# Mutations in a minibinder against an Actinomycetota peptidase domain protein

The target was the peptidase S24/S26A/S26B/S26C domain-containing protein from an Actinomycetota bacterium.

Target sequence: MYQGWLGQGWLGHNGVVWWRPNTWGIAKVEGLSMVPTLAPRDKILVHYGAHWGVGDIVLVSQGLRTDVKRVTQVTGQEVWVEGDNALVSIDSRQYGSIAIEQVVAKAIVRLPNLRWKFGSRTKQ

Starting binder sequence: MIDEYIFEANGYELVLIDEPGEPMRLRVEAPDGSELEYNLPDLSPSEVVDIFADKAGIPKELAQ

In silico complex, binder last:
């Protein structure tokens, strides 16, 4: 229900990732927890190193799943996150605060209804 | 595989280019046909926001 898409190689098994070359990523919004701010199938451009705080929309690691939520409170090393759609969001209101390390990226740009191309065999 | 995410507005074309193993790039084509390509890691979050807002009219803030 609540997950972002980070590209296959970024979150690969055992944490083998392309070191710092990909500080940016594109996540696909799934589910309704951030309506009306983000709708299902919206794409967001995210940054893994950006500073974030209360009010920001972030990606939250929940083990095998990554959620998109808003930071509503930060206390020490604990973060309270909520989806903008309280009617359906499963977030800190249910499971309490999360560790600050679970915040893995900041949403920077919402990319509405983009067309895209996939799969090219041609080198540049 | 190379994935391209294309956004056109105000006569500009913005292309996010996601190639496995390479940094994400942003190519901006102006109405006059000139173009620039950035490696996204070379840009700050505010610089990227400004490019999308100024060229494509996408709102600058997600936070409310």

All structures were computed rather than measured, and every effect on binding is likewise a prediction drawn from the modelled interface.

## Round 1: Ala9Arg

Ala9Arg, in the binder's first strand, was predicted to be neutral. Neither alanine nor the longer, positively charged arginine made a lasting contact with the target. The starting design remained the baseline.

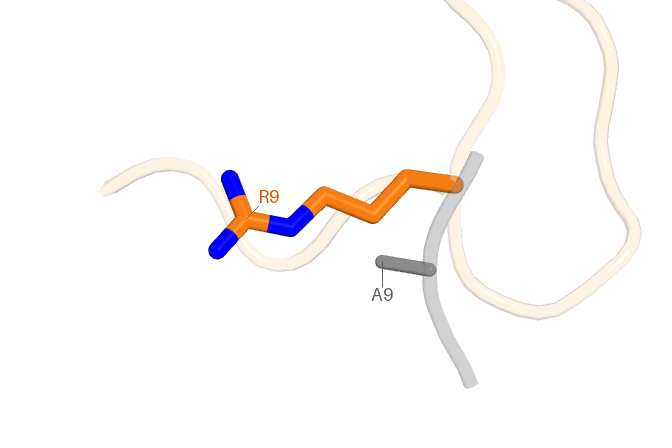
Ala9Arg, with the old side chain in gray and the new in orange; target residues, blue in the close-ups, are too distant to appear here. The close-ups each come from a single predicted structure, whose polar contacts are dashed; the text follows the consensus of the predictions, so the two can differ.

## Round 2: Phe52Arg

Phe52Arg, in the binder's first helix, was predicted to be strongly deleterious and was discarded. The phenylalanine had rested against target Val109 and Leu111, whereas the mutant could not be placed reliably on the target. A charged group was probably a poor substitute for an aromatic ring against these nonpolar side chains.

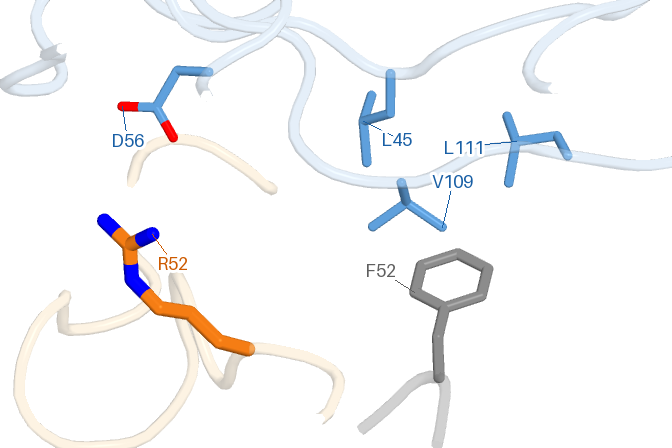
Phe52Arg superimposed on the baseline pose, with target Leu45, Asp56, Val109 and Leu111.

## Round 3: Phe7Leu, Leu40Trp and Gln64Trp

Together, Phe7Leu, Leu40Trp and Gln64Trp were predicted to be strongly deleterious, and none was kept. In the baseline, strand residue Phe7 touched target Leu114, loop residue Leu40 lay against target Trp24 and Leu45, and the terminal Gln64 had no stable partner. No dependable binding mode emerged for the mutant, and this round alone could not assign the loss to one mutation.

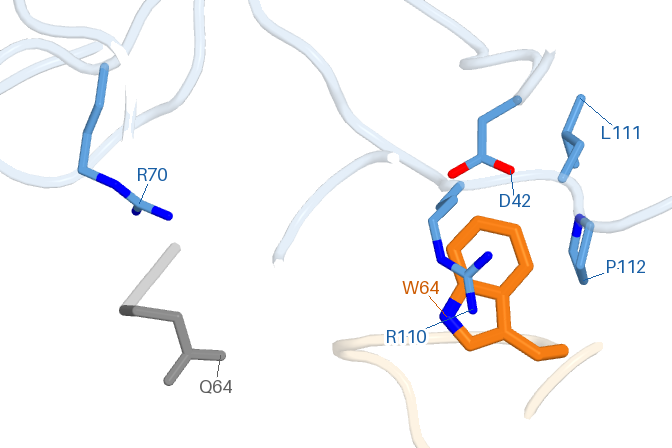
Gln64Trp overlaid on the baseline pose, near target Asp42, Arg70, Arg110, Leu111 and Pro112.

## Round 4: Leu40Ala

A strongly deleterious effect was predicted for the loop mutation Leu40Ala, so leucine was retained. Binder Leu40 had hydrogen-bonded to target Trp24 through its backbone while packing against Trp24 and Leu45. The mutant's position on the target was uncertain. Because alanine offers the same backbone groups, the loss probably reflected the missing hydrophobic bulk.

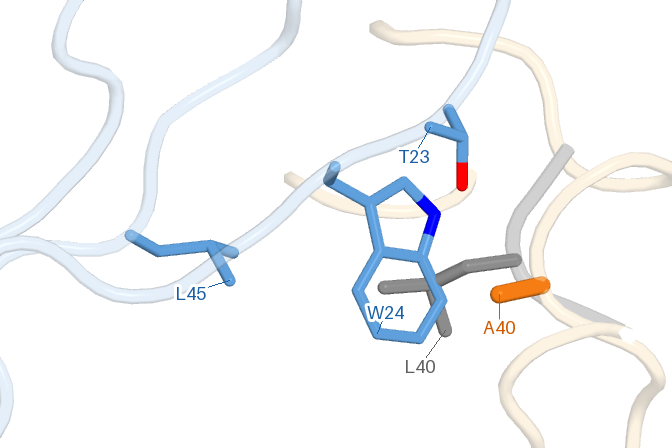
Leu40Ala with target Thr23, Trp24 and Leu45.

## Round 5: Leu40Trp

Leu40Trp alone was predicted to be strongly deleterious and was rejected. It gave no well-defined complex, and could by itself have accounted for the outcome of round 3. With both a smaller and a larger side chain disfavored, the space beside target Trp24 and Leu45 appeared to suit a residue of about leucine's size and shape.

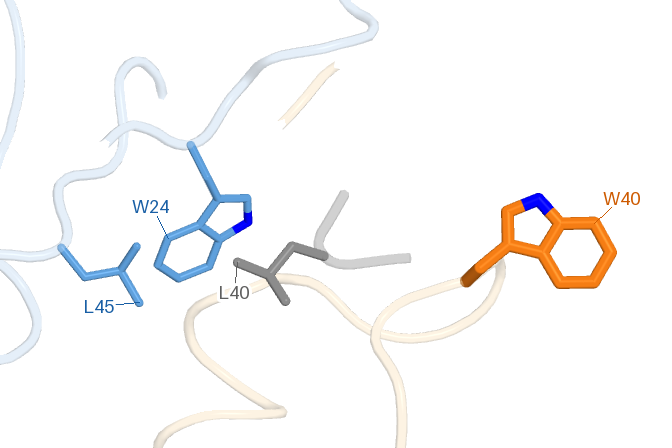
Leu40Trp placed on the baseline pose, beside target Trp24 and Leu45.

## Round 6: Asp3Tyr, Met24Thr and Gln64Trp

The combination of Asp3Tyr, Met24Thr and Gln64Trp was predicted to be strongly deleterious, leaving the baseline unchanged. Binder Asp3, in the first strand, had contacted target Phe118, and loop residue Met24 had covered target Gly25 and Ile26 and made a backbone hydrogen bond to Asn22. Binder Gln64 had no lasting contact. The mutant lacked a reliable pose; shortening Met24 may have contributed, but the mutations were not separated.

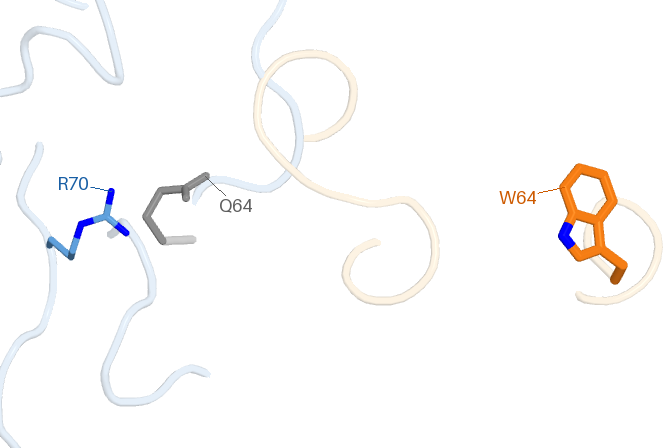
Gln64Trp superimposed on the baseline pose, with target Arg70.

## Round 7: Pro45Phe

The prediction for Pro45Phe, in the first helix, was neutral, and it was not adopted. Like proline, phenylalanine touched target His47 and Ile108, but it exchanged Trp24 for Ala50 and Lys106. Elsewhere, binder Tyr5 gained a hydrogen bond to target Lys43, while binder Ile6 and Glu8 lost their backbone hydrogen bond and salt bridge, respectively, to target Arg115. The gains and losses may have cancelled.

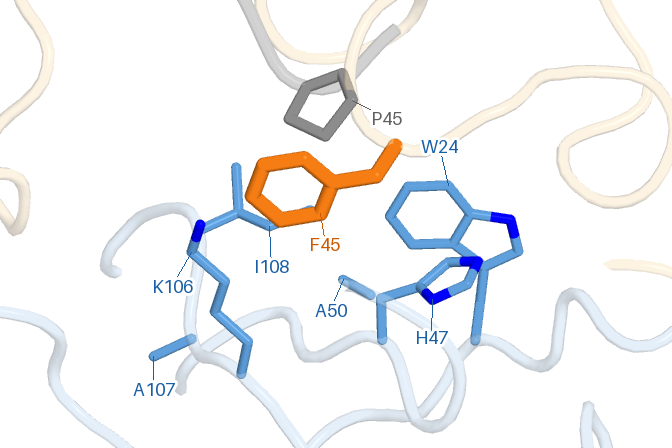
Pro45Phe among target Trp24, His47, Ala50, Lys106, Ala107 and Ile108.

## Round 8: Ala9Arg, Leu14Phe and Pro45Asp

Ala9Arg, Leu14Phe and Pro45Asp were jointly predicted to be beneficial, and all three entered the baseline. Binder Asp45 kept the contact with target Ile108 and formed a hydrogen bond to His47 and a salt bridge with Lys106. It no longer touched target Trp24, but binder Pro41 now did, and also made a backbone hydrogen bond to target Asn22.

Strand positions 9 and 14 had no steady partners before or after. Pairing a carboxylate with the target's histidine and lysine was therefore a plausible source of the gain, although Pro45Asp was not tested alone.

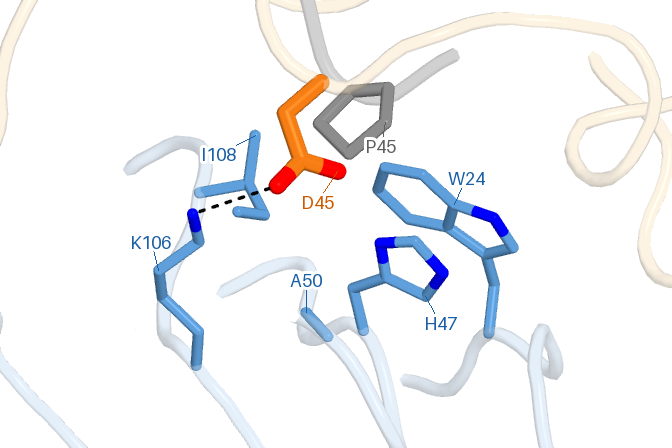
Pro45Asp with target Trp24, His47, Ala50, Lys106 and Ile108.

## Round 9: Tyr5Asp

Tyr5Asp, in the first strand, was predicted to be neutral and was not carried forward. Aspartate preserved the contact with target Ile26, gave up those with Leu114 and Trp116, and formed a salt bridge with Lys43. Binder Phe7, Arg9 and Leu16 gained packing, while Glu4 lost its backbone hydrogen bond to target Lys117. The new interactions apparently made up for the losses without exceeding them.

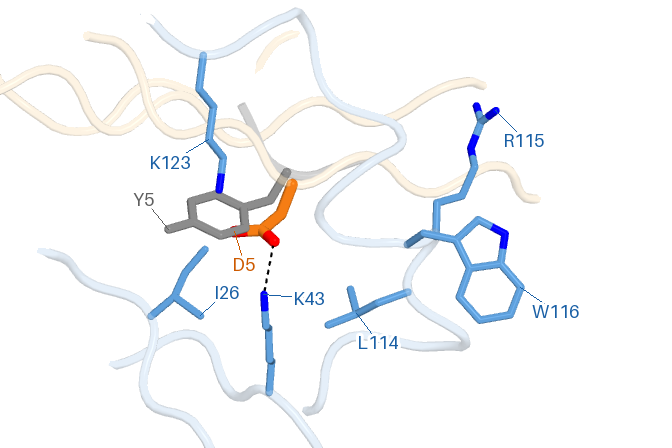
Tyr5Asp with nearby target residues, including Ile26, Lys43, Leu114 and Trp116.

## Round 10: Met24Val

The loop mutation Met24Val was predicted to be deleterious and was dropped. Methionine had stretched across target Trp24, Gly25 and Ile26, whereas valine reached only Trp24. The backbone hydrogen bond from binder Leu40 to that tryptophan also disappeared. A short, branched side chain seemed less able to cover this stretch of target strand.

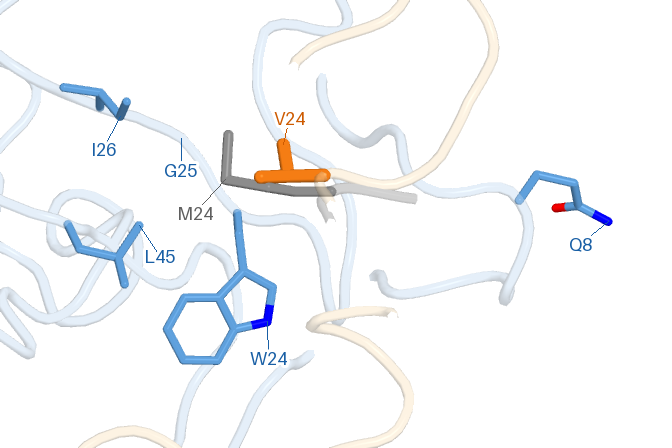
Met24Val beside target Gln8, Trp24, Gly25, Ile26 and Leu45.

## Round 11: Glu22Arg, Ile58Leu and Leu62Tyr

The loop mutations Glu22Arg, Ile58Leu and Leu62Tyr were predicted to be neutral as a set, and the baseline stood. Position 22 had no stable contact with either charge, and Leu58 only grazed target Val109, against which isoleucine had packed. Binder Tyr62 retained target Val109 and Arg110 and hydrogen-bonded to the Arg110 backbone, but lost Ala107 and Ile108. That bond and new packing by binder Ile6 and Phe7 may have offset the losses.

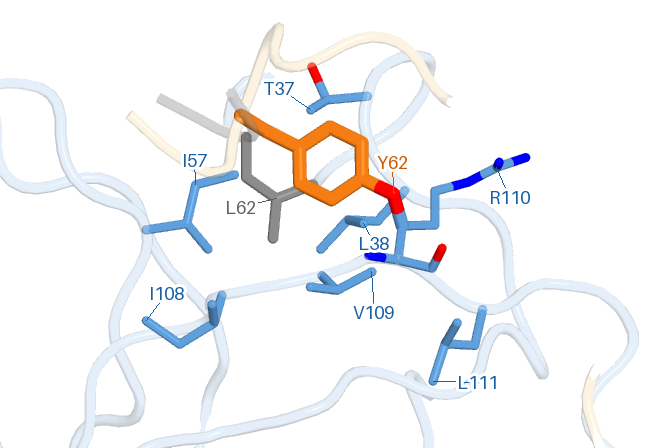
Leu62Tyr with neighboring target residues, including Leu38, Ile108, Val109 and Arg110.

## Round 12: Val48Leu

A neutral outcome was predicted for Val48Leu in the first helix, so valine stayed. The longer leucine contacted target Leu45 and Ile108 instead of Trp24. Binder Ile2, Ile6 and Phe7 gained packing as Leu16 and Met24 lost some, suggesting that the extra bulk merely redistributed contacts.

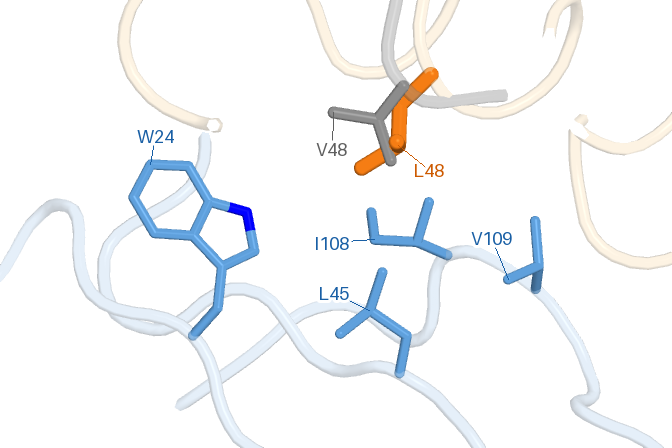
Val48Leu among target Trp24, Leu45, Ile108 and Val109.

## Round 13: Glu8Leu, Leu43Phe and Ala63Ser

Introduced together, Glu8Leu, Leu43Phe and Ala63Ser were predicted to be strongly deleterious and were discarded. Binder Glu8, in the first strand, had formed a salt bridge with target Arg115. In the binder's loops, Leu43 had only brushed target Trp24, and Ala63 target Gly55 and Asp56. The mutant could not be positioned with confidence. Leucine cannot form the salt bridge, but that bridge had been lost without a net penalty in round 7, so the cause remained unclear.

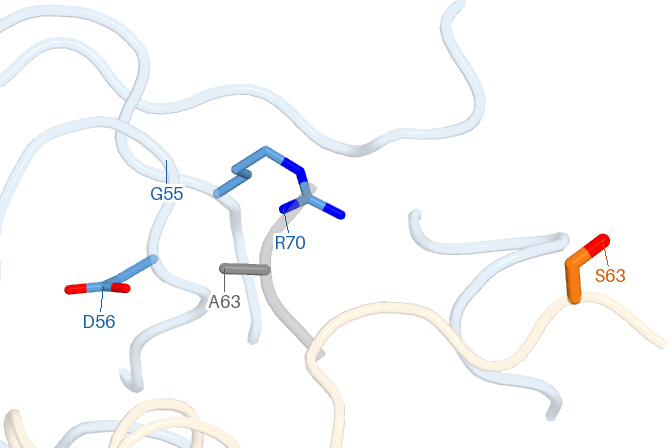
Ala63Ser overlaid on the baseline pose, near target Gly55, Asp56 and Arg70.

## Round 14: Asp54Glu

Asp54Glu, in the first helix, was predicted to be beneficial and joined the baseline. Neither acidic residue engaged the target steadily. Elsewhere, binder Ile2 gained contact with target Thr122, binder Glu4 hydrogen-bonded to target Ser120, and binder Phe7 packed against target Leu114. The effect was presumably indirect, since contacts at position 54 did not explain it.

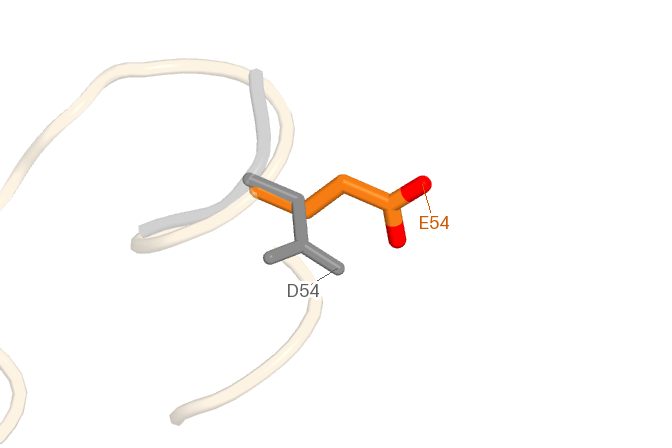
Asp54Glu, with no target residue near enough to be shown.

## Round 15: Glu4Pro, Ile6Leu and Phe7Tyr

For Glu4Pro, Ile6Leu and Phe7Tyr, all in the first strand, the prediction was strongly deleterious, and the set was rejected. Binder Glu4 and Ile6 had paired backbone to backbone with target Lys117 and Arg115, respectively, and Glu4 had also formed a salt bridge with target Arg121. Both positions disengaged, and binder Ile2 lost its backbone hydrogen bond to target Gly119. Binder Tyr7 touched target Leu111 and hydrogen-bonded to the Pro112 backbone, replacing phenylalanine's packing against Pro112 and Leu114.

Proline lacks an amide hydrogen and fits poorly in a paired strand, making Glu4Pro the likeliest cause, though it was not isolated.

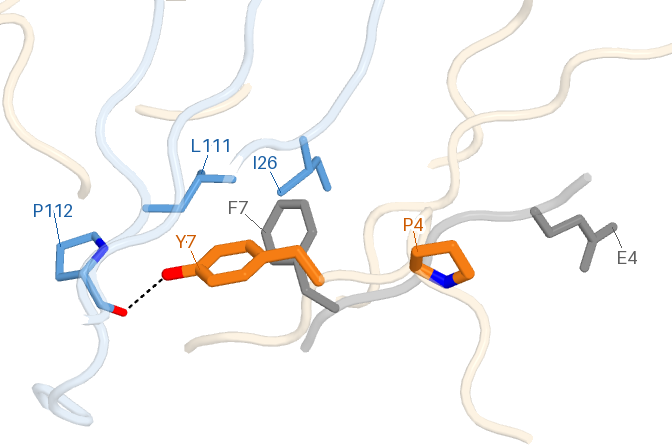
Glu4Pro and Phe7Tyr, with the previous binder laid onto the new pose, near target Ile26, Leu111 and Pro112.

## Round 16: Val28Ile

Val28Ile, in the third strand, was predicted to be beneficial and was incorporated into the baseline. Neither residue made a persistent target contact, and the binder's recently gained contacts with target Thr122 and Ser120 were lost. The interface thus offered no explanation; improved packing within the binder was one possibility.

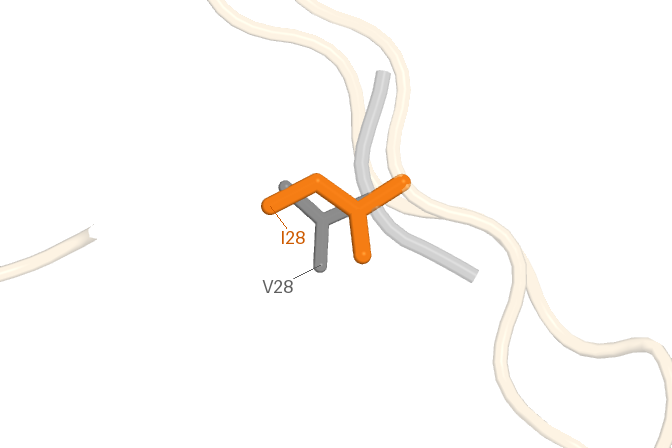
Val28Ile, with no target residue within drawing distance.

## Round 17: Phe52Val

The helix mutation Phe52Val was predicted to be strongly deleterious, and phenylalanine was retained. The ring had spanned target Leu45, Val109 and Leu111, whereas valine scarcely reached Val109. New packing by binder Phe7 and Leu62 did not compensate. Taken with Phe52Arg, this suggested that the site required bulk as well as hydrophobicity.

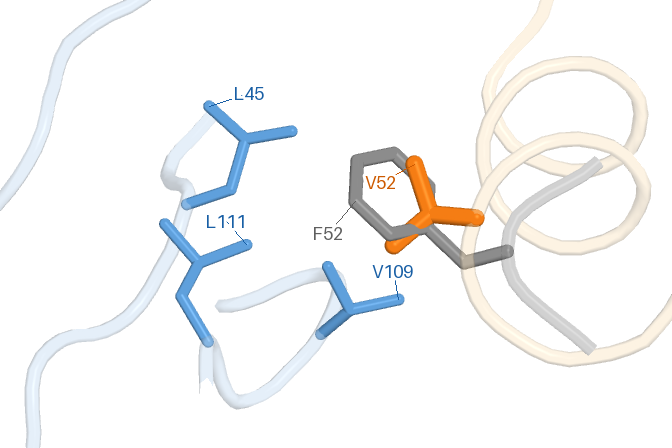
Phe52Val facing target Leu45, Val109 and Leu111.

## Round 18: Glu19Lys, Arg27Glu and Phe52Asp

A strongly deleterious effect was predicted for Glu19Lys, Arg27Glu and Phe52Asp together, and none was adopted. Binder Glu19, in a loop, and Arg27, in the third strand, had lacked stable target contacts, and the mutant yielded no reliable complex. Replacing the ring with a small, charged group beside target Leu45, Val109 and Leu111 probably did the damage, in line with the other mutations at position 52, although the charge reversals could have contributed.

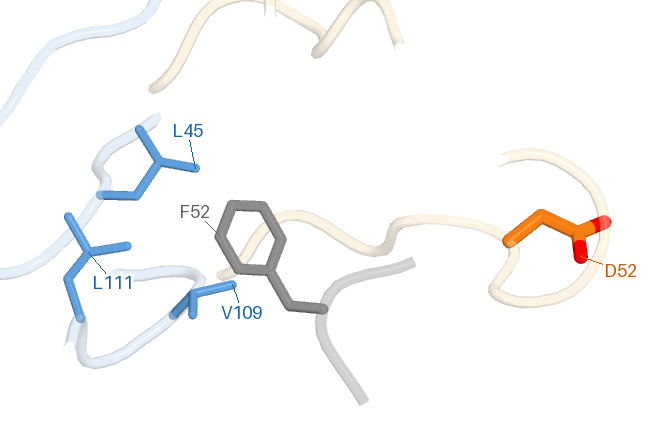
Phe52Asp placed on the baseline pose, with target Leu45, Val109 and Leu111.

## Round 19: Glu13Gln

Glu13Gln, in the second strand, was predicted to be deleterious and was not kept. Glutamate had made only marginal contact with target Arg115, and glutamine made none that persisted. So small a change hardly explained the result, although the negative charge may have offered longer-range attraction to this basic segment of the target.

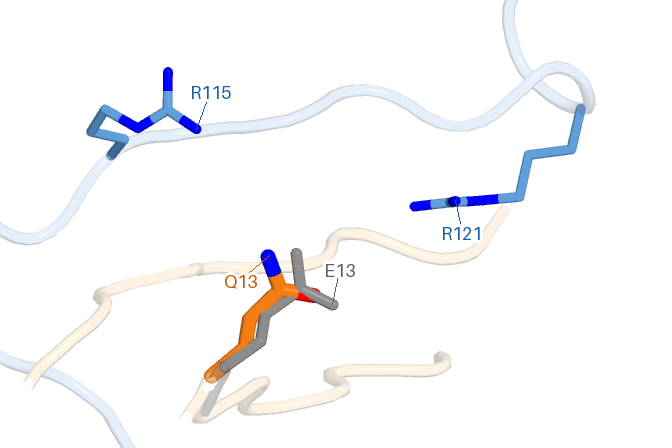
Glu13Gln with target Arg115 and Arg121.

## Final design and target preferences

The best design was that of round 16, carrying Ala9Arg, Leu14Phe, Val28Ile, Pro45Asp and Asp54Glu. Together these mutations were predicted to be strongly beneficial relative to the start, and the interface was modelled with confidence.

Final binder sequence: MIDEYIFERNGYEFVLIDEPGEPMRLRIEAPDGSELEYNLPDLSDSEVVDIFAEKAGIPKELAQ

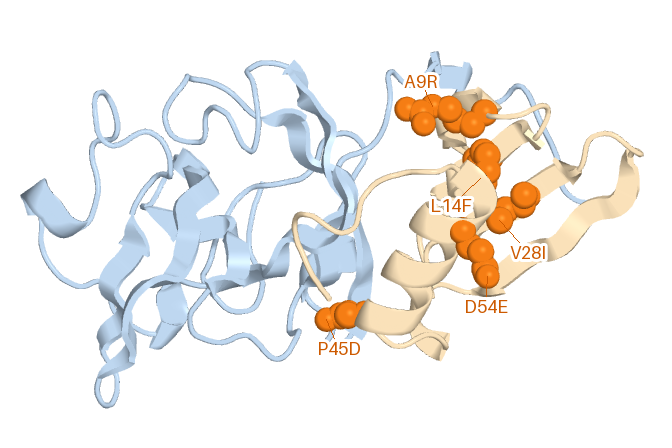
The whole final complex, with the target in pale blue, the binder in pale orange and side chains that differ from the start as orange spheres.

The predictions favored a binder that paired its backbone, at Ile2, Glu4 and Ile6, with target Gly119, Lys117 and Arg115. Proline appeared best avoided in this strand, although position 5 accepted either tyrosine or aspartate. Acidic residues seemed suited to the neighborhood of target Arg115, where binder Glu8 formed a salt bridge and Glu13 was preferred to glutamine. Aspartate at position 45, facing target His47 and Lys106, belonged to a favored combination, whereas phenylalanine there brought no gain.

The clearest predicted preferences were for hydrophobic side chains of matching size: a large nonpolar ring at position 52 against target Leu45, Val109 and Leu111, leucine at 40 against target Trp24 and Leu45, and a long methionine at 24 across target Trp24 to Ile26. Positions 48 and 62 added packing around target Ile108 and tolerated the larger residues tried. Glu54 and Ile28 were favored despite making no steady target contact. The predictions argued against charged or small residues at 52, much smaller or larger residues at 40, and a short, branched side chain at 24.